Designing a minibinder against the response regulator SaeR

The target is the response regulator SaeR from Thiotrichaceae, possibly a single domain of the full protein. The site combines an acidic patch of loop and strand residues, the nearby N-terminus, and a largely hydrophobic helix leading into the C-terminal tail.

Target sequence: MERQYRLLIIDDEDAILDPYQAFFRKRKFHVDTAHNGKEGLEKLHQDEFDVAIVDIAMPVMDGISMIRAAREAGIDTDFILLTGHGGEKEAVEALNLHVEAWFYKHEIELPELLEKVQEFAEGMPLDEVRRVLSVIPEGEPV

Starting binder, 82 residues: MSEKERKILEKRLKYLKNERVALIKLIKKAVRIHEKAENGEELSEADRIFFEKFSGRHLRRAVERLIAVYAEIKILEKILSQ

Folding the sequences together gives this model.
């Protein structure tokens, strides 16, 4: 059986949201959208998402503020940031919040973004997991 | 190092060793369940609930945490052996 991955796309521009959600829905993702950080945070509290694609510069609540609040609430969704030119300082700050990746919004192409979303949603190949287990001593509880 | 500092590190080491055990158990369970799902095998109700709530990204994070825990255990054991 295959698990359907759940994706949240958070951006204030319909010119981004509309083609992005169509692209991922065609590829069998369960896709939801939000137009600002406050709406995005509400959806993260109400539902579980494997990955969220988050624009940094949004009205009401920006992407960094939203991610910080989500982490403080114990939400462990993998975040991919999209930033415009001049957002590099914020992207560096996001590394301290354990954001998985960031890209320039108008330079990343949808097939490349799909590869990253799938990588994070699918996680680690089981063969790699078994290799890690084989080299770490189990030990006993103390 | 002071006796107080040594006791803090020993307490940390004990915590990490217990966490390592718990992580390995969790990861082994996840591998078994995800492997069954990949093979098209039917899951029990409990395993299906686990599969729905513990995705590939949770497994990746658990493995990354295990690696970090093991690395810190090795560091602390070296420090405390001096």
């Amino acid at each position: 059986m295959e698990r359907q991955y759940r994706l949240l796309i958070i951006d204030d521009e319909d010119a981004i949201l509309d083609p992005y959600q169509a692209f991922f829905r065609k590829r069998k993702f369960h896709v939801d959208t939000a137009h600002n950080g406050k709406e995005g945070l509400e959806k993260l509290h109400q539902d579980e998402f494997d990955v969220a694609i988050v624009d940094i510069a949004m009205p009401v609540m920006d992407g960094i503020s939203m991610i910080r609040a989500a982490r403080e609430a114990g939400i462990d969704t993998d975040f991919i940031l999209l930033t415009g030119h001049g957002g590099e300082k914020e992207a560096v700050e996001a590394l301290n919040l354990h954001v998985e990746a960031w890209f320039y919004k108008h330079e990343i192409e949808l097939p490349e973004l799909l590869e990253k979303v799938q990588e994070f949603a699918e996680g680690m190949p089981l063969d790699e997991v078994r290799r890690v287990l084989s080299v770490i001593p189990e030990g006993e509880p103390v | 190092m002071s006796e107080k500092e040594r006791k803090i590190l020993e307490k940390r080491l004990k915590y990490l060793k217990n966490e390592r055990v718990a992580l390995i158990k969790l990861i082994k369970k996840a591998v078994r369940i995800h492997e069954k799902a990949e093979n098209g095998e039917e899951l029990s109700e409990a395993d299906r609930i686990f599969f729905e709530k513990f995705s590939g990204r949770h497994l990746r994070r658990a493995v990354e945490r295990l690696i970090a825990v093991y690395a810190e255990i090795k560091i602390l054991e070296k420090i405390l052996s001096q």

Binder helix 1 runs along the target's late helix and tail, helix 2 meets its N-terminus, and helix 3 spans the acidic patch and hydrophobic surface. All structures and effects here come from computed predictions, and none has been measured. Each step makes substitutions in the working design, the best binder so far, and is compared with it.

1. Problem: What follows from V to H at position 21 and I to F at 24 in helix 1, F to Y at 51 in helix 2, and H to K at 58 in helix 3? Solution: The modelled interface improves, and all four carry forward. H21 keeps valine's contacts with target E140 and P141, adding E138 and a hydrogen bond to the G139 backbone. The broader F24 reaches target P137 as well as L133 and E138, while Y51 still rests against target M1 and R3. K58 trades a hydrogen bond to target D76 for a salt bridge with E48. Any of these could contribute to the gain.

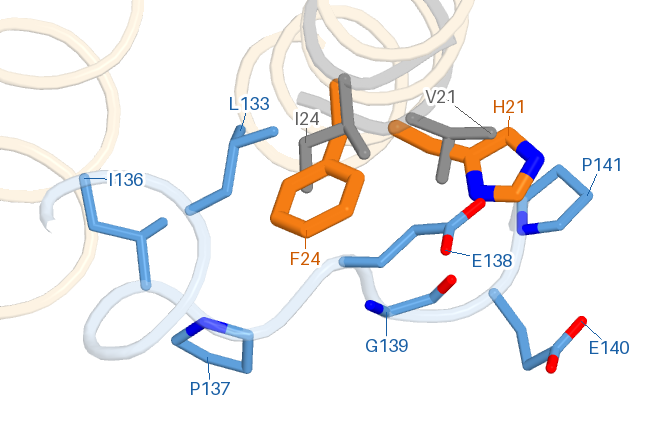
V to H at 21 and I to F at 24 near target L133 and P137 to P141, with old side chains gray, new ones orange and target residues blue. The close-ups each come from a single predicted structure, whose polar contacts are dashed; the text follows the consensus of the predictions, so the two can differ.

2. Problem: What does G to V at position 56, the start of helix 3, do? Solution: Predicted affinity falls, so glycine stays. Glycine only grazes target E122, G123 and M124, and valine finds no lasting contact. Binder K58 now touches target D76 but loses its salt bridge with E48, and binder Y51 leaves target M1. The branched side chain may fit this turn poorly and shift its neighbours.

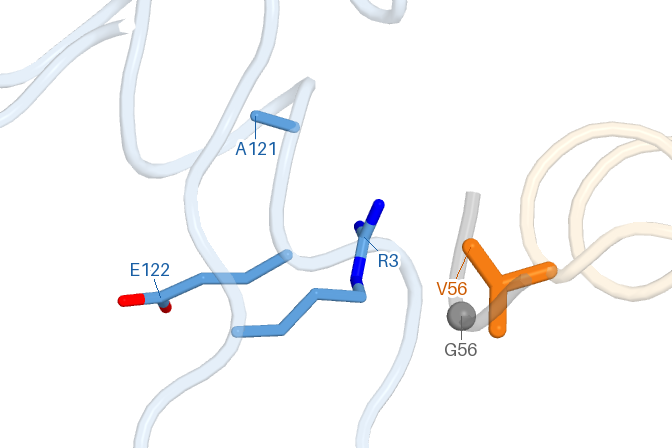
G to V at 56, with target R3, A121 and E122.

3. Problem: How does the binder fare with H to R at position 21, A to V at 37, R to I at 57 and R to Q at 61? Solution: The modelled interface deteriorates sharply, and the set is dropped. No reliable placement emerges, so the new contacts are unknown. Previously, H21 held the target's tail, A37 made a backbone hydrogen bond with target M1, and the helix 3 arginines formed salt bridges with target D76, D78 and E100. Removing their charge is a plausible cause, though not an isolated one.

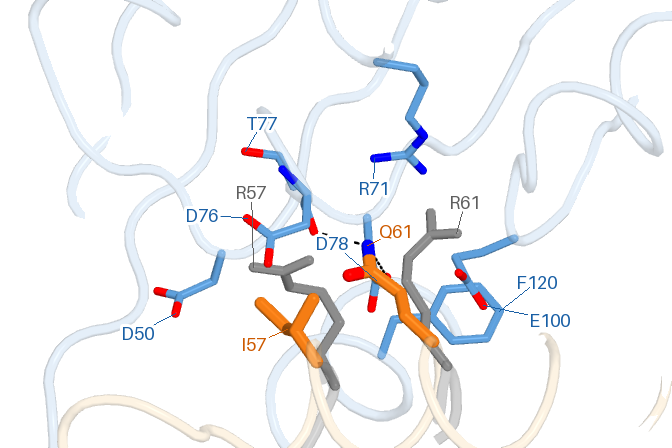
R to I at 57 and R to Q at 61, with target D50, D76, D78 and E100.

4. Problem: What is the effect of R to K at position 61 in helix 3? Solution: Predicted affinity is about level, and arginine stays. Lysine keeps the salt bridge with target D78 and lies against D76. It gives up the E100 salt bridge and the hydrogen bond to the D76 backbone, but also avoids the like charge of target R71. These effects may cancel.

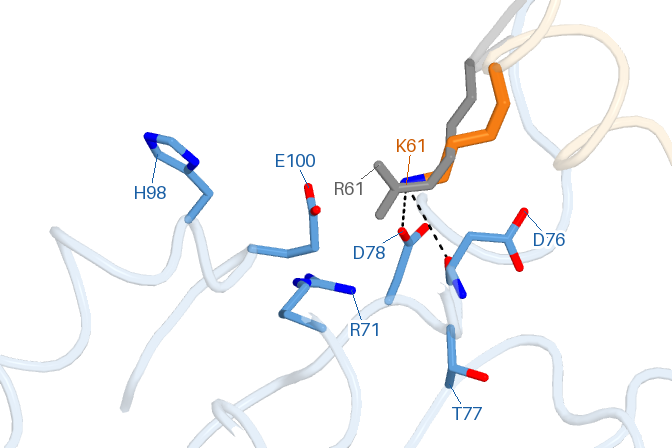
R to K at 61, with target R71, D76, D78 and E100.

5. Problem: What comes of H to V at position 21 with H to F at 34, both in helix 1? Solution: The modelled interface holds roughly steady, and neither is kept. V21 retains target E140 and P141 but loses E138 and the G139 hydrogen bond. F34 sits against target L126, as histidine does. Binder R20 moves its hydrogen bond from the backbone of target P137 to that of E138. The substitutions could be individually neutral or could offset each other.

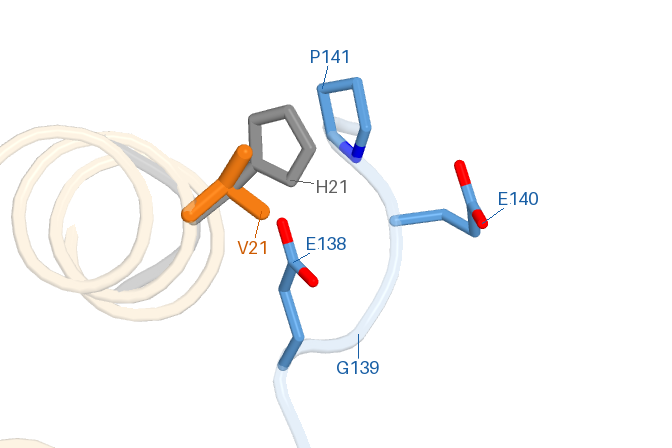
H to V at 21 near target E138 to P141, with the old binder laid onto the new pose.

6. Problem: What happens with S to P at position 55 and G to P at 56, where a loop enters helix 3? Solution: Predicted affinity rises, and both join the working design. Like serine, P55 only skims target R3 and D50. P56 settles against target R3, and binder R57 gains a salt bridge with target E48 while losing a hydrogen bond to the D50 backbone. Proline restricts the backbone and often suits a helix start, so the pair may steady this junction.

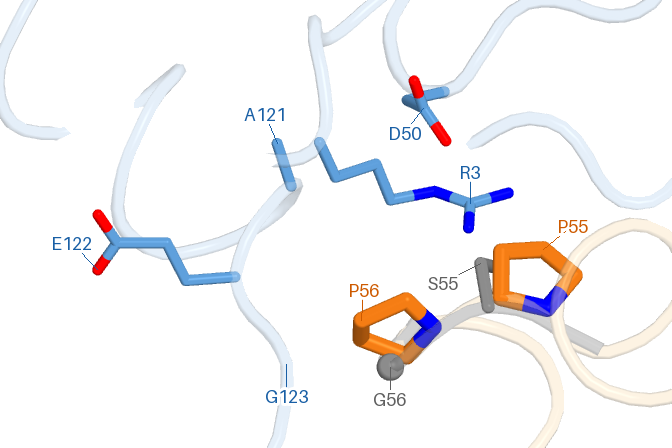
S to P at 55 and G to P at 56, with target R3, D50 and E122.

7. Problem: What results from N to L at position 18, H to E at 34, R to K at 57 and Y to I at 70? Solution: Predicted affinity falls steeply, and all are discarded. The binder's position becomes uncertain. In helix 1, leucine cannot reproduce N18's hydrogen bond to the backbone of target V142, and glutamate puts a charge where H34 met target L126. In helix 3, lysine offers fewer hydrogen-bond donors than R57 to target E48, D50 and D76, and isoleucine removes the ring lying on target I136 and P137. The causes cannot be separated.

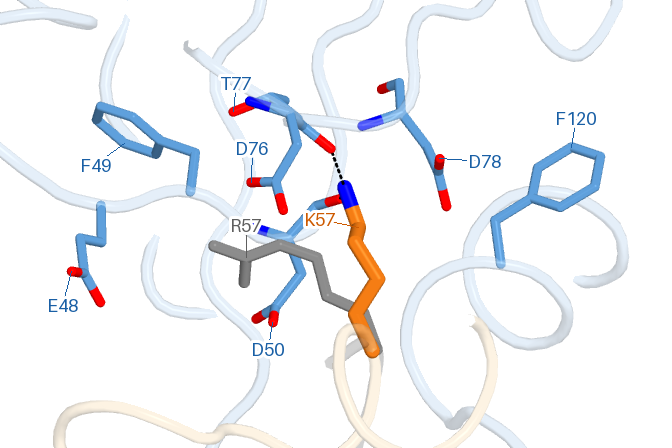
R to K at 57, with target E48, D50 and D76.

8. Problem: How do K to Q at position 17, A to Y at 37, Y to F at 51 and R to H at 57 affect the design? Solution: The modelled interface deteriorates, so none is adopted. Q17 loosens its contact with target V142, while Y37 still hydrogen bonds to the backbone of target M1. F51 loses target M1 and only brushes R3. H57 hydrogen bonds to target D50, but the salt bridges with E48, D50 and D76 vanish. Histidine, shorter and mostly uncharged, probably suits this patch less well.

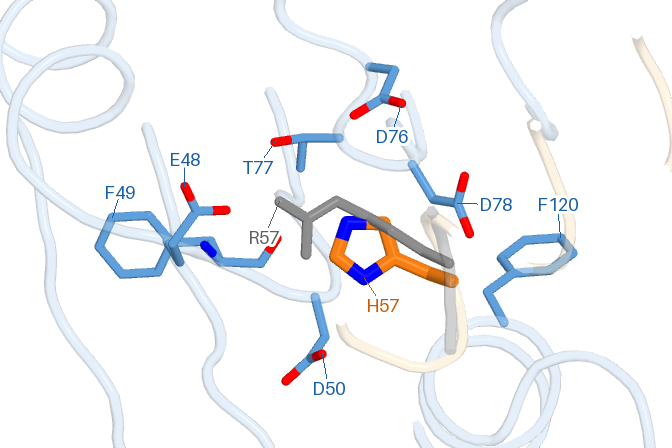
R to H at 57, with target E48, D50 and D76.

9. Problem: What about H to Y at position 34, R to S at 57, R to K at 61 and Y to H at 70? Solution: Predicted affinity falls, leaving the working design unchanged. Y34 touches target R3 as well as L126, and H70 preserves contact with target I136 and P137. K61 keeps target D78 but loses E100. S57 hydrogen bonds to target D50 and cannot form arginine's salt bridges. Since K61 alone is neutral in step 4, serine is a likelier cause, although the ring changes may also matter.

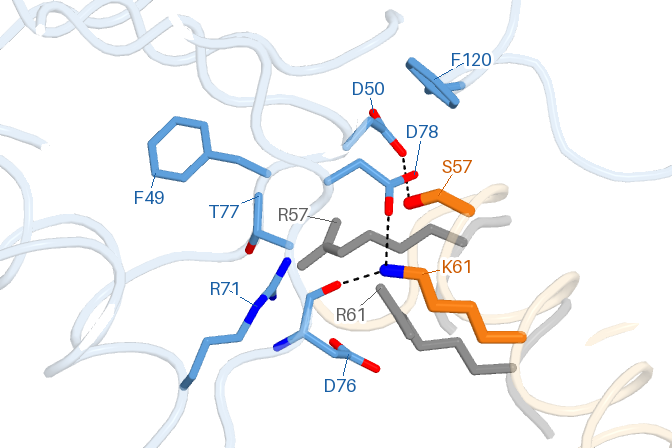
R to S at 57 and R to K at 61, with target D50, R71, D76 and D78.

10. Problem: What does K to E at position 28 in helix 1 do? Solution: Predicted affinity hardly moves, and lysine is retained. A salt bridge with target E138 gives way to neighbouring negative charges. However, binder K25 now pairs with E138, which may compensate for the reversal.

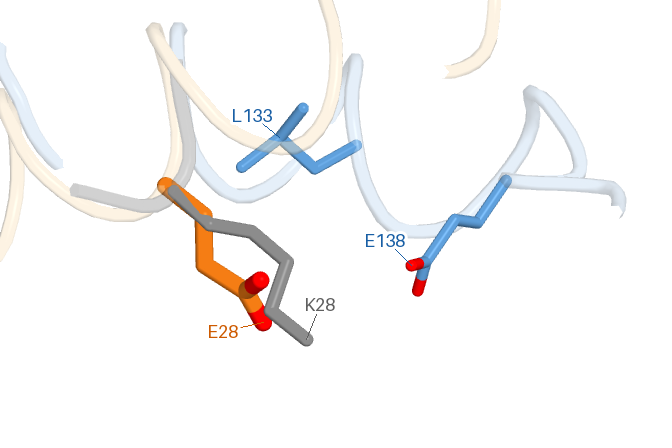
K to E at 28, with target L133 and E138.

11. Problem: What follows from K to E at position 14, E to R at 38, Y to H at 51 and K to P at 58? Solution: The modelled interface deteriorates greatly, and the set is rejected. The prediction gives no dependable arrangement. Before, K14 and E38 in helix 1 touched target V142 and L126, Y51 met target M1 and R3, and K58 paired with target E48. Proline removes a positive charge beside the acidic patch and could distort helix 3, but the other substitutions may share the blame.

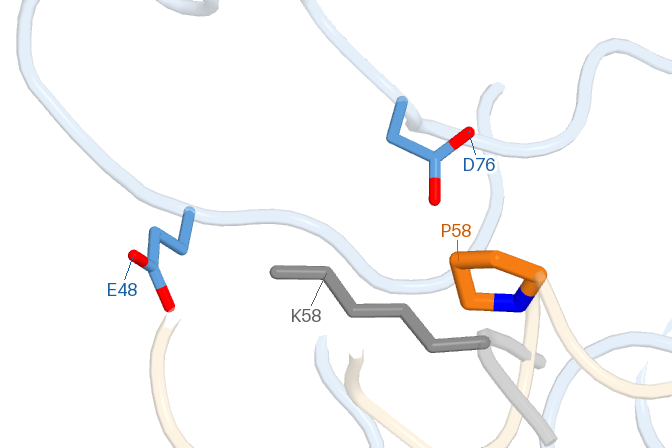
K to P at 58, with target E48 and D76.

12. Problem: What is the effect of H to F at position 34 on its own? Solution: The modelled interface improves, and F34 enters the working design. Both rings lie against target L126, but the nonpolar phenylalanine is plausibly the better partner for leucine. Binder P56 also gains target Y5, and binder K58 forms a salt bridge with target D76. Losing H21 may have masked this benefit in step 5, though that design also lacks the prolines.

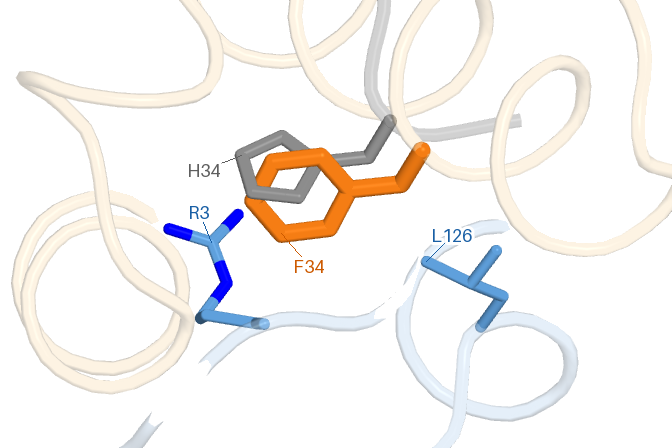
H to F at 34, with target R3 and L126.

13. Problem: How does the design respond to F to R at position 24 and R to Y at 61? Solution: Predicted affinity falls a long way, and neither stays. R24 keeps phenylalanine's partners, adding hydrogen bonds to the backbone of target L133 and I136 and a salt bridge with E138. Y61 reduces the salt bridge with target D78 to a hydrogen bond. Binder H21 loses target E138 and G139, and binder K58 loses its salt bridge with target D76. The contacts only partly explain so large a drop, and placing a charge against hydrophobic residues may add a cost.

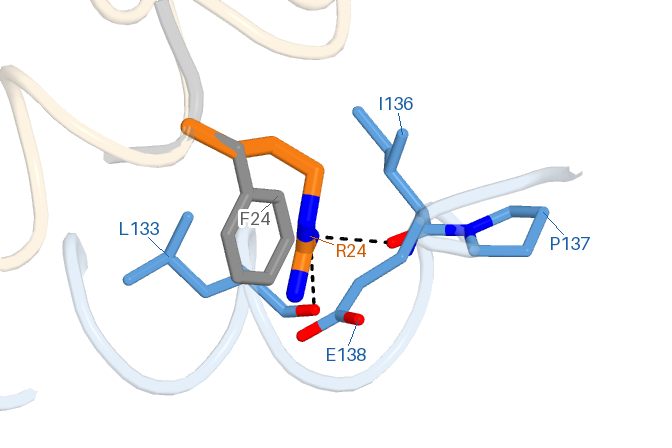
F to R at 24, with target L133, I136, P137 and E138.

14. Problem: What comes of I to T at position 27 in helix 1? Solution: The modelled interface is much the same, so isoleucine remains. The smaller, more polar threonine still meets target L133, perhaps because it keeps a branched shape. Binder R20 gains target P137, while binder K17 and K28 release target V142 and E138, respectively.

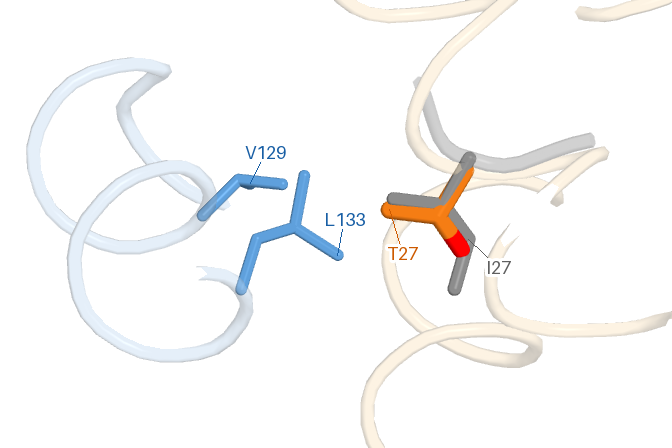
I to T at 27, with target V129 and L133.

15. Problem: What happens with F to N at position 24 and R to Y at 57? Solution: Predicted affinity falls heavily, and both are set aside. No trustworthy pose remains to inspect. Asparagine lacks the broad nonpolar face that covered target L133 and P137, and tyrosine lacks the charge that paired with target E48, D50 and D76. Either loss, or both, could be responsible.

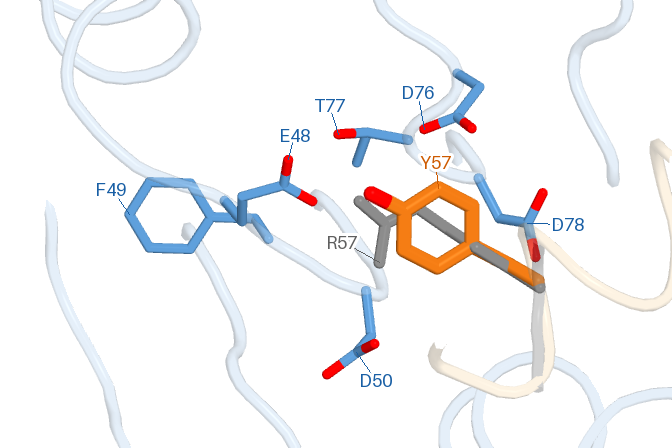
R to Y at 57 near target E48, D50 and D76, with the variant laid onto the earlier design's pose.

16. Problem: What does P to Y at position 56 do? Solution: The modelled interface deteriorates severely, so proline stays. Proline nestles against target R3, Y5 and E122, whereas tyrosine only skims E122 and G123. Binder L43 also loses target M1, and binder Y51 loses target R3. Taken with valine in step 2, this suggests that the helix start needs a compact residue with suitable backbone geometry.

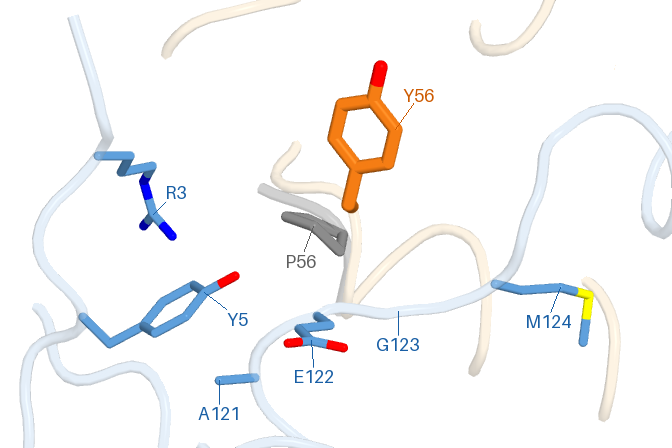
P to Y at 56, with target R3, Y5 and E122.

The best design is the one from step 12, with a predicted affinity far above the start and a confidently modelled interface. It carries H21, F24, F34, Y51, P55, P56 and K58.

Final binder: MSEKERKILEKRLKYLKNERHALFKLIKKAVRIFEKAENGEELSEADRIFYEKFPPRKLRRAVERLIAVYAEIKILEKILSQ

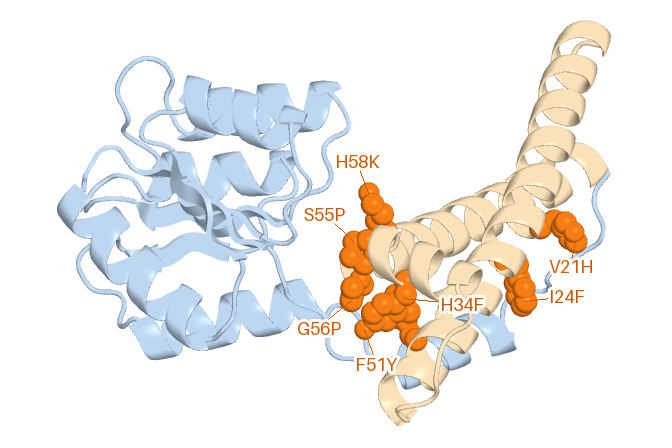
The final complex, with the target pale blue, the binder pale orange and the side chains that differ from the start as orange spheres.

The predictions favor positive charge on helix 3, where binder R57, K58, R60 and R61 face the acidic patch of target E48, D50, D76 and D78. Every variant replacing R57 fares worse, although each has other substitutions too. Lysine is tolerated at 61.

They also favor nonpolar cover along the target's late helix and tail. Binder F34 on target L126 is the only gain traced to a single substitution. Binder F24, L59, V63, L66, I67 and Y70 cover the surface from target M124 to P137, though positions 59, 63, 66 and 67 are untested. Binder N18 and H21 supply hydrogen bonds to the tail's backbone, while Y51 and P56 meet the target's N-terminus, with P55 alongside. Positions 27 and 28 each tolerate the substitution tried.

The clearest things to avoid are valine and tyrosine at 56. Combined substitutions also argue, less directly, against polar or charged residues at 24 and against removing positive charge opposite the acidic patch.